Swapping residues in a nanobody against an Opitutaceae metallopeptidase family protein

The target was a metallopeptidase family protein from Opitutaceae, possibly a single domain of it. The site was a mostly helical surface, with some loops, that mixed hydrophobic and charged side chains.

Target sequence: MTLNDLRKIAAAEISATIAELSPPLRPHAERIPVLCHDHPSPEILGAEFEPDILGLFVGPAHGDSIGDEVGPPTQILLFLSNLWDYAEHDRETFLDEVHITYLHELGHYFGWDEDDLAERDLD

Starting nanobody: QVQLQESGGGLVQPGGSLRLSCAASGSISSIKVVGWYRQPPGKQREWVATIITENFIDYADSVKGRFAISRDNAKNTVYLQMNDLKPEDTAVYYCNAAFFFDNSWGQGTQVTVSS

The two are predicted to dock like this:
């Protein structure tokens, strides 16, 4: 699997995941860009994050940015090489982890905490 | 499985107000996203309002400024305050609880705005 192959199947999985969301969530998910990188850049990692993170929610959560334009725009980042390595290079496991990681980061946009996400096996 | 029970419907004159309640019981972890929907006579069910957190509230254009959604987490209850009611607000109002893919509906409560 090349990186370009991983991008294609991840994009398809994300689209399917969004389509399955319940009606109140789906329009909000559709508006949040999902950017697929191969690895997190040093600028993204800083001192806060491990280099093997699978995804990241960046920018303000819903409600936090109303009337404030400071900082990066709301987006979800997925790190495809880290996801592929985490999946032990298994296509089915990779797609499951894309699904889980995307939903985890989307949950942060909605303001849900780690306990909420764990109740849906998204931790 | 979450169980939802709506109440507070009734007959009201144009310009009047009602407060709908949606009480949740059972698997309450599934009530992270609560919405109000309505089905006018002879029409499809349409979205009215959504609350996820107190900082995540959204309304259909037709009700903005007139309706207010809120929740009381201690009572596991979501409210829809409906002000300045109009004949076109006549419908069966349904509460919906969702969390990602989970989706549960109440039985509905009738609101009739009679001129």
């Amino acid at each position: 699997m090349t990186l370009n192959d991983l991008r294609k199947i991840a994009a398809a999985e994300i689209s399917a995941t969004i389509a399955e969301l319940s009606p109140p969530l789906r329009p909000h998910a559709e508006r949040i860009p999902v950017l697929c990188h191969d690895h997190p850049s040093p600028e993204i990692l800083g001192a806060e994050f491990e280099p093997d993170i699978l995804g990241l929610f960046v920018g303000p959560a819903h409600g936090d940015s109303i009337g404030d334009e400071v900082g990066p725009p709301t987006q979800i980042l997925l790190f495809l090489s880290n996801l592929w390595d985490y999946a032990e290079h298994d296509r089915e496991t990779f797609l499951d982890e894309v699904h889980i990681t995307y939903l985890h980061e989307l949950g942060h946009y909605f303001g849900w905490d780690e306990d909420d996400l764990a109740e849906r096996d998204l931790d | 499985q979450v169980q939802l029970q709506e109440s507070g419907g009734g007959l009201v004159q144009p310009g009047g107000s009602l407060r709908l309640s949606c009480a949740a019981s059972g698997s309450i972890s599934s009530i992270k996203v609560v919405g109000w929907y309505r089905q006018p006579p002879g029409k499809q069910r349409e979205w009215v309002a959504t609350i996820i957190t107190e900082n995540f509230i959204d309304y259909a254009d037709s009700v903005k400024g007139r309706f207010a959604i809120s929740r009381d987490n201690a009572k596991n209850t979501v409210y829809l305050q409906m002000n300045d009611l109009k004949p076109e607000d006549t419908a069966v109002y349904y509460c919906n609880a969702a969390f990602f893919f989970d989706n549960s509906w109440g039985q509905g409560t009738q609101v009739t705005v009679s001129s």

Nothing here was measured: every structure and every effect on binding is a prediction. Residues are numbered sequentially along each chain, without an antibody numbering scheme.

At the start, the binder's CDR3 laid Phe99, Phe100 and Phe101 across a patch that included target Leu21, Leu103, Trp112 and Arg120. Its CDR2 covered target Phe110, while binder Lys32 and Asp102 formed salt bridges with target Asp116 and Arg120, respectively. Each mutant was built on the current lead, meaning the best design so far, and compared with it.

1. Phe100Asp, in CDR3, was predicted to impair binding. The ring had rested against target Leu103, Trp112, Leu117, Arg120 and Leu122, and the mutant could not be placed reliably on the target. A small carboxylate, costly to strip of water, was probably ill suited to that largely greasy patch.

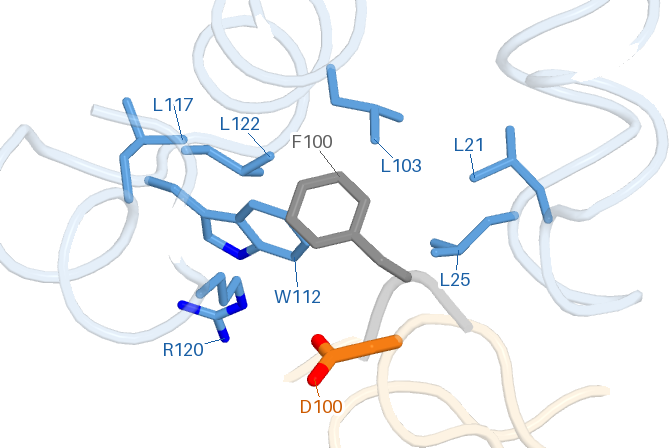
Phe100Asp, with the old side chain in gray, the new one in orange and target residues, including Leu103, Trp112 and Arg120, in blue. In every panel, a dashed line is a polar contact in that particular model; the text goes by what most predictions agree on, which may be fewer bonds.

2. Asp102Val, also in CDR3, underperformed in silico, so the starting design remained the current lead. Valine could not keep the salt bridge to target Arg120, and no dependable binding geometry emerged. The charge pair may have helped hold the loop in position.

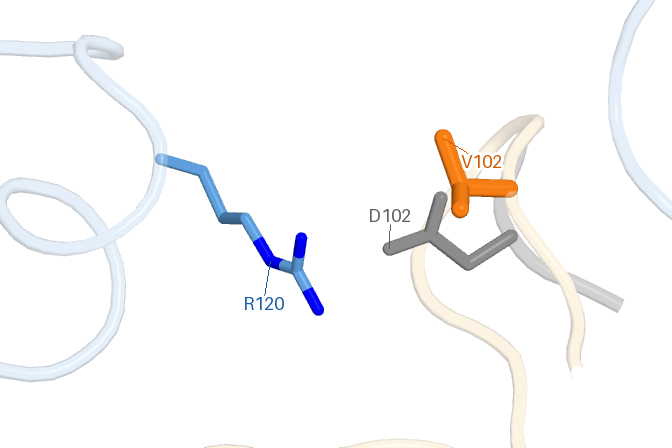
Asp102Val beside target Arg120.

3. Ile31Phe, in CDR1, made the modelled interaction much stronger and was carried forward. Neither side chain touched the target consistently, and binder Val33 lost its contact with target Pro24, so the contacts do not explain the gain. An effect on the shape of CDR1 is one possibility.

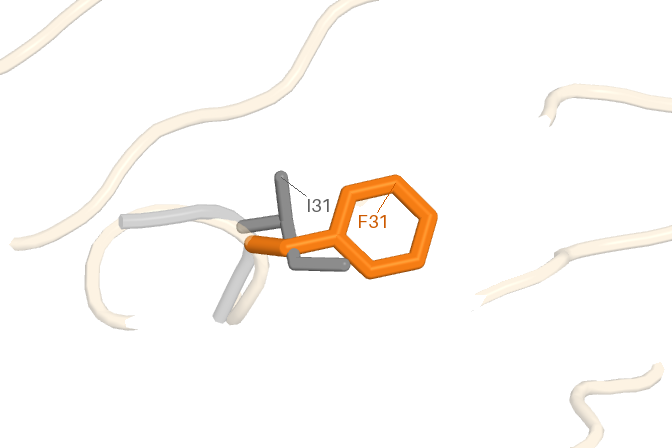
Ile31Phe, with no target residue near enough to be drawn.

4. Phe56Leu, in CDR2, gave a poorer predicted binder and was dropped. Leucine still met target His62 and Phe110 but exchanged His28 for Gly63. A flat aromatic face probably suited this group of target rings better than a branched aliphatic chain did.

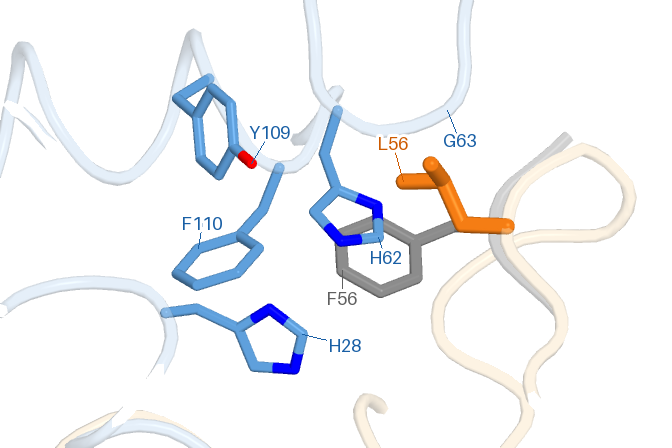
Phe56Leu among target His28, His62, Gly63, Tyr109 and Phe110.

5. Asp58Thr, in CDR2, was strongly disfavored by the calculation. The aspartate had only grazed target His28 and His62, yet the mutant had no reliable docked arrangement. Such faint contacts do not account for so large a loss.

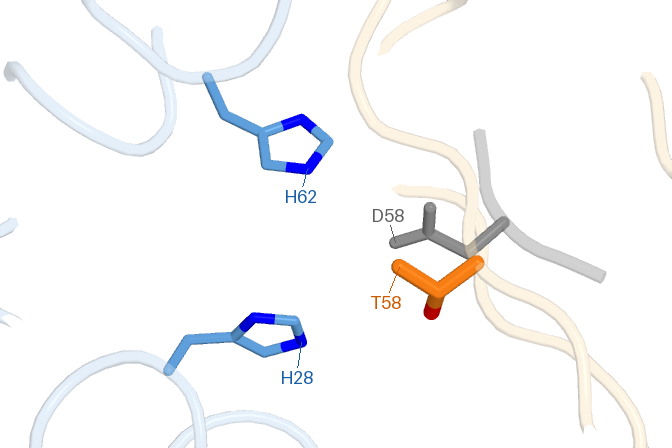
Asp58Thr with target His28 and His62.

6. Ala98Gly, in CDR3, was predicted to improve binding and joined Phe31 in the current lead. Removing the methyl group ended this position's contact with target Pro24, which binder Val33 touched again. Glycine may have given the loop room or backbone freedom to settle more comfortably.

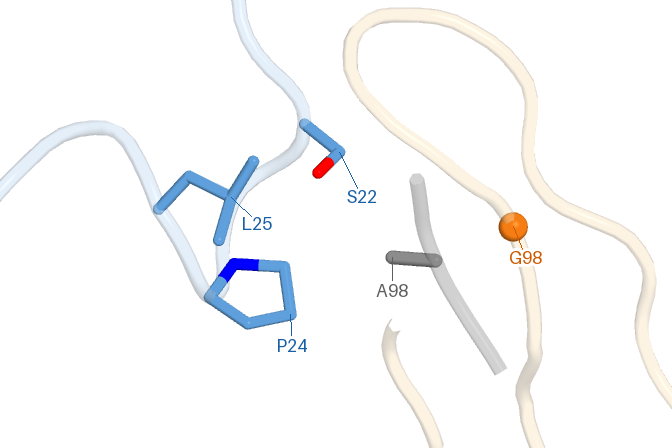
Ala98Gly near target Ser22, Pro24 and Leu25.

7. Val33Ala in CDR1, with Ala97Asp and Phe100Leu in CDR3, outperformed the current lead in silico, and all three swaps were kept. The binder shifted on the target. Ala33 retained target Trp112 but let go of Pro24 and Leu25, while Asp97 made a salt bridge to target Arg120 where alanine had made no lasting contact. Leu100 lay against target Glu20, Leu21 and Leu103, giving up the old ring's contacts with Leu25, Trp112, Leu117 and Leu122.

In the new arrangement, binder Phe99 occupied the hydrophobic center of the site. Binder Trp47 and Thr50 reached target Pro24, and binder Ile52 reached target Leu25. Either the repacking or the new charge pair could have helped, and no single swap can be credited.

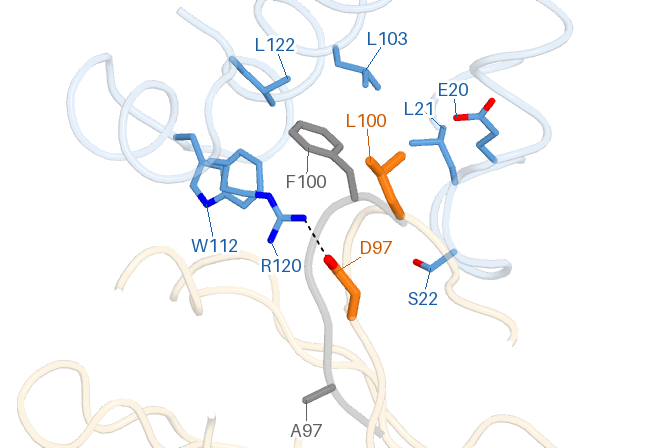
Phe100Leu and Ala97Asp with target residues including Glu20, Leu21, Leu103 and Arg120.

8. Ile52Phe and Thr53Asp in CDR2, with Phe101Val in CDR3, made the modelled interaction much weaker. Phe52 touched target His62 and Phe110 but lost Leu25 and Trp112, including the backbone hydrogen bond to the latter. Asp53 lost threonine's hydrogen bond to the target Phe110 backbone and its fit against Gly111 and Trp112. Val101 touched target Glu20 without the former backbone hydrogen bond. Disruption of CDR2 is a plausible cause, though the swaps were not separated.

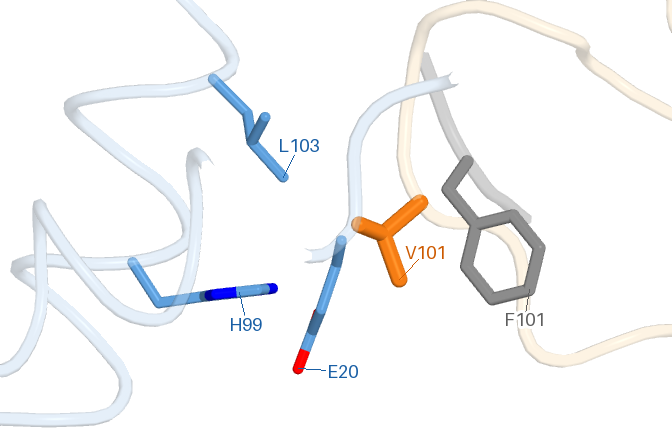
Phe101Val near target Glu20, His99 and Leu103, with the old binder laid onto the new pose.

9. Gly98Ser, in CDR3, was disfavored by the calculation. Glycine's backbone had hydrogen bonded to target Ser22, which serine merely brushed. Target Arg120 also lost its contacts with binder Asp97 and Phe99 and engaged CDR1 instead. Since glycine had also beaten alanine, even a small side chain seemed unwelcome here.

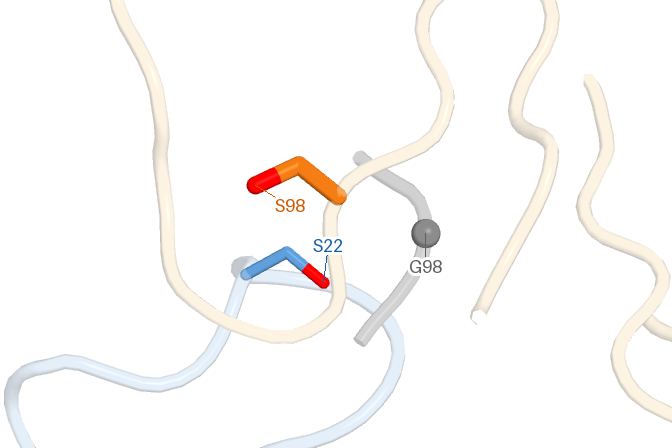
Gly98Ser next to target Ser22.

10. Ile52Met, in CDR2, left predicted binding about the same, and isoleucine stayed. Methionine covered the same target residues, Leu25, Phe110 and Trp112, although the backbone hydrogen bond to Trp112 disappeared. A flexible hydrophobic chain of similar size apparently served equally well.

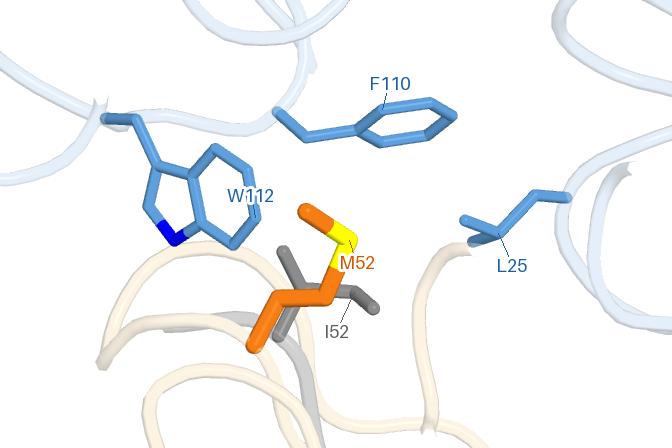
Ile52Met with target Leu25, Phe110 and Trp112.

11. Asp58Ile, in CDR2, performed on a par with the current lead in silico and was not adopted. Aspartate had no persistent contact by this stage, whereas isoleucine reached target Pro24. That gain may have been offset as binder Thr50 left Pro24 and binder Thr53 lost its hold on target Phe110 and Gly111. In this background, at least, the negative charge appeared dispensable.

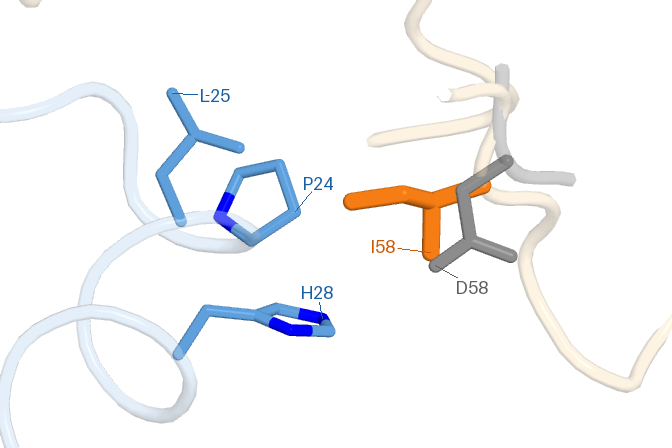
Asp58Ile near target Pro24, Leu25 and His28.

12. Phe56Leu in CDR2, with Leu100Ile and Phe101Ala in CDR3, produced a far poorer predicted binder. Leu56 lost target Leu25 and His28, and Ile100 lost target Glu20. Ala101 kept neither the contact with target Pro23 nor the backbone hydrogen bond to Glu20. Thinning the packing in both loops probably cost more than new contacts elsewhere returned, but each swap's share was unclear from this mutant.

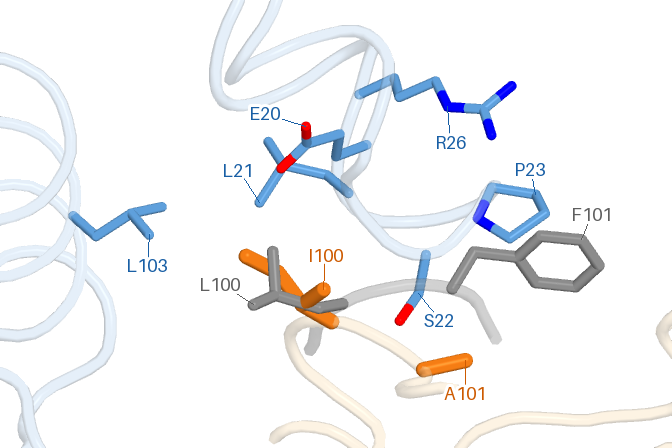
Leu100Ile and Phe101Ala with target residues including Glu20, Leu21, Pro23 and Leu103.

13. Phe99Tyr, in CDR3, was predicted to impair binding. Phenylalanine had nestled among target Leu21, Leu25, Leu103, Leu106, Phe110, Trp112 and Arg120. Of these, tyrosine kept only Trp112 and Arg120, and it hydrogen bonded to the target Asp116 backbone as the binder moved. The hydroxyl was probably hard to bury among the leucines, and the new bond did not appear to repay the lost packing.

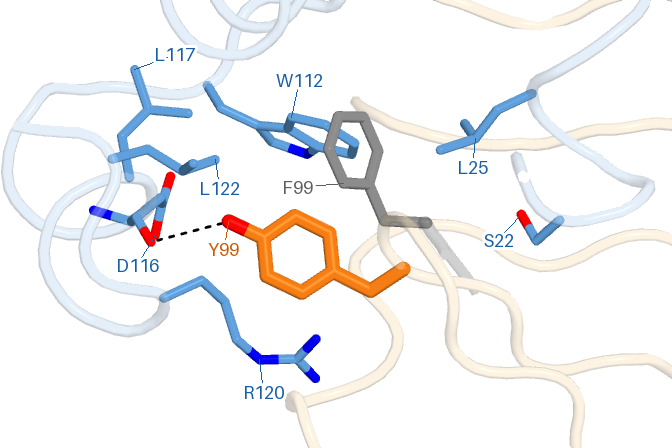
Phe99Tyr amid target residues including Leu25, Trp112, Asp116 and Arg120.

14. Asn55Asp, in CDR2, underperformed by a wide margin in silico. Both residues made the same backbone hydrogen bond to target His62, and the contacts offer no explanation for the drop. The added charge may have been unfavorable for the loop or its surroundings.

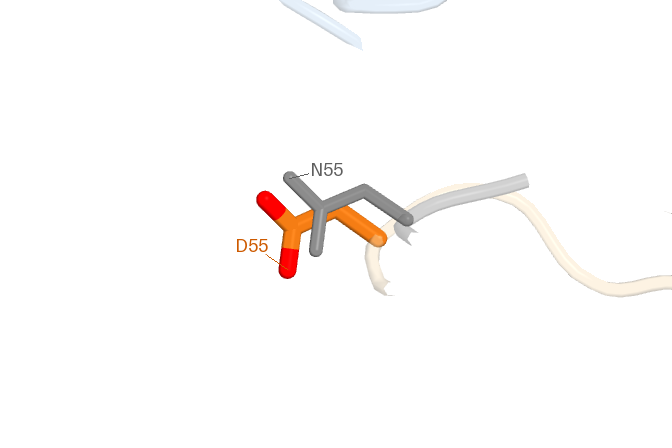
Asn55Asp, with no target residue within drawing distance.

15. Phe56Leu, now alone on the current lead, weakened the modelled interaction greatly. Leucine kept target His28, His62 and Phe110 but lost Leu25. Nearby, binder Ile52 stopped packing against target Trp112, and binder Thr53 lost its contacts with target Phe110 and Gly111. Leucine had fallen short in every background tried, suggesting that the full ring helped seat CDR2.

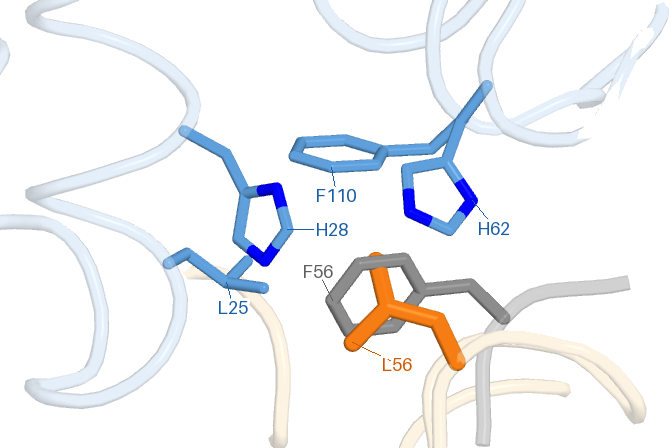
Phe56Leu with target Leu25, His28, His62 and Phe110.

16. Lys32Asn, in CDR1, yielded a poorer predicted binder. Lysine's salt bridges to target Asp116 and Glu119 gave way to contacts with Trp112 and Arg120, including a hydrogen bond to the arginine. Binder Asp97 also lost its salt bridge to that arginine. A short neutral amide seemed unable to replace this network of complementary charges.

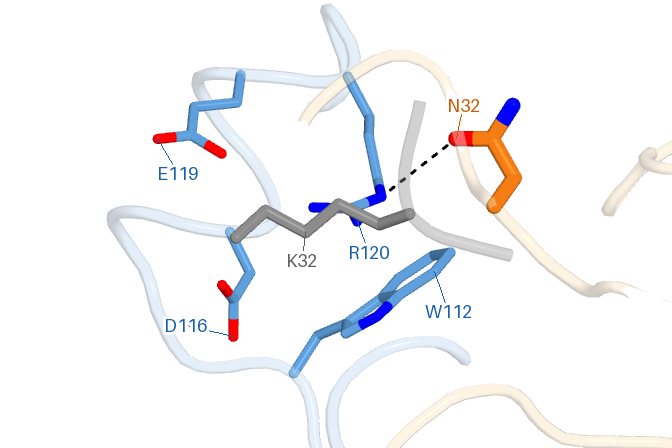
Lys32Asn beside target Trp112, Asp116, Glu119 and Arg120.

17. Phe101Ile, in CDR3, made little difference to the calculation, so phenylalanine was retained. Isoleucine lost the contact with target Pro23 but preserved the backbone-to-backbone hydrogen bond with target Glu20. The main chain may have mattered more than the ring here.

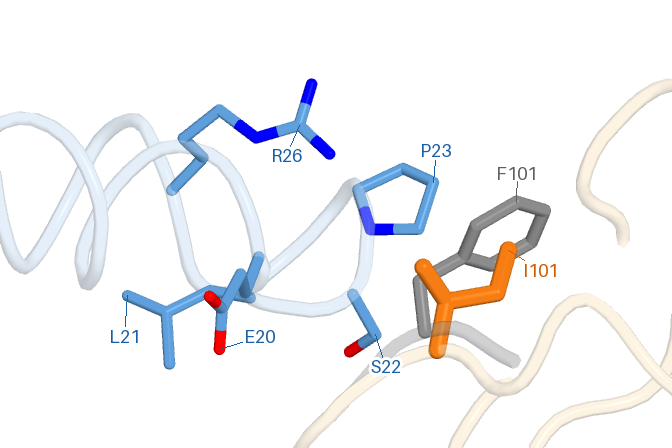
Phe101Ile near target Glu20, Leu21, Ser22, Pro23 and Arg26.

18. Phe99Thr, in CDR3, was predicted to impair binding severely. Threonine made a backbone hydrogen bond to target Ser22 but reproduced none of the ring's packing, and the binder changed position. It was presumably too small and polar to fill the hydrophobic center.

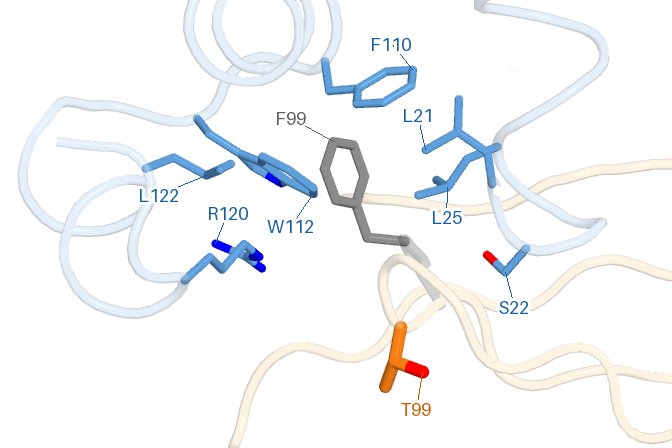
Phe99Thr with target residues including Leu21, Ser22, Leu25, Phe110 and Trp112.

19. Leu100Arg, in CDR3, was disfavored by the calculation and discarded. Arginine still touched target Leu103 but lost Glu20 and Leu21, forming no salt bridge with the glutamate. As with aspartate earlier, a charged side chain seemed a poor match for a position facing leucines.

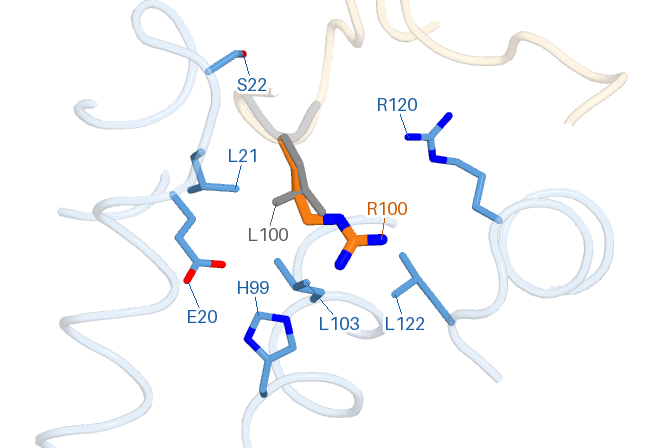
Leu100Arg with target residues including Glu20, Leu21, Leu103 and Arg120.

The best design overall was mutant 7, carrying Ile31Phe, Val33Ala, Ala97Asp, Ala98Gly and Phe100Leu. It was a far better predicted binder than the start, and its interface was modelled with confidence.

Final nanobody: QVQLQESGGGLVQPGGSLRLSCAASGSISSFKAVGWYRQPPGKQREWVATIITENFIDYADSVKGRFAISRDNAKNTVYLQMNDLKPEDTAVYYCNDGFLFDNSWGQGTQVTVSS

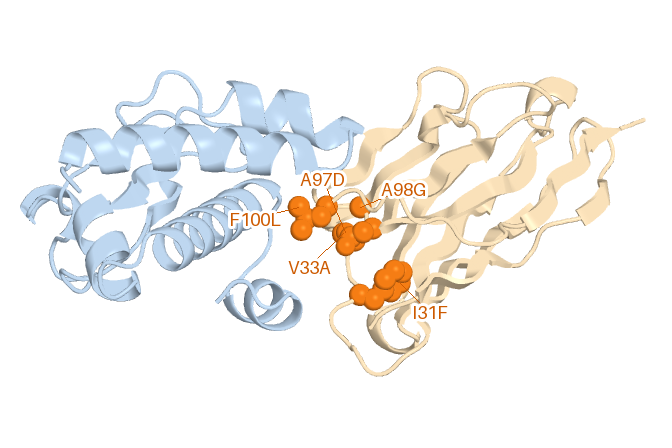
The whole final complex, with the target in pale blue, the binder in pale orange and side chains that differ from the start as orange spheres.

The predictions favored a hydrophobic core built on binder Phe99, set among the target's leucines, Phe110 and Trp112, with binder Phe56 against target Leu25, His28, His62 and Phe110. Around it they favored nonpolar side chains: isoleucine or methionine at binder position 52, and leucine at 100 in the company of Ala33 and Asp97. At the charged edge, they favored binder Lys32 facing target Asp116 and Glu119, and an acid facing target Arg120. Backbone hydrogen bonds to target Ser22 and Glu20 went with glycine at binder position 98 and either phenylalanine or isoleucine at 101. Binder Phe31 and Asn55 were strongly preferred to the alternatives tried, for reasons the contacts did not reveal.

By the same predictions, the things to avoid in the binder were a hydroxyl-bearing residue at 99, a charge at 100, leucine at 56, a side chain at 98, aspartate at 55 and loss of the salt bridges. Threonine at 58 and the combination of Phe52, Asp53 and Val101 were also strongly disfavored where they were tried.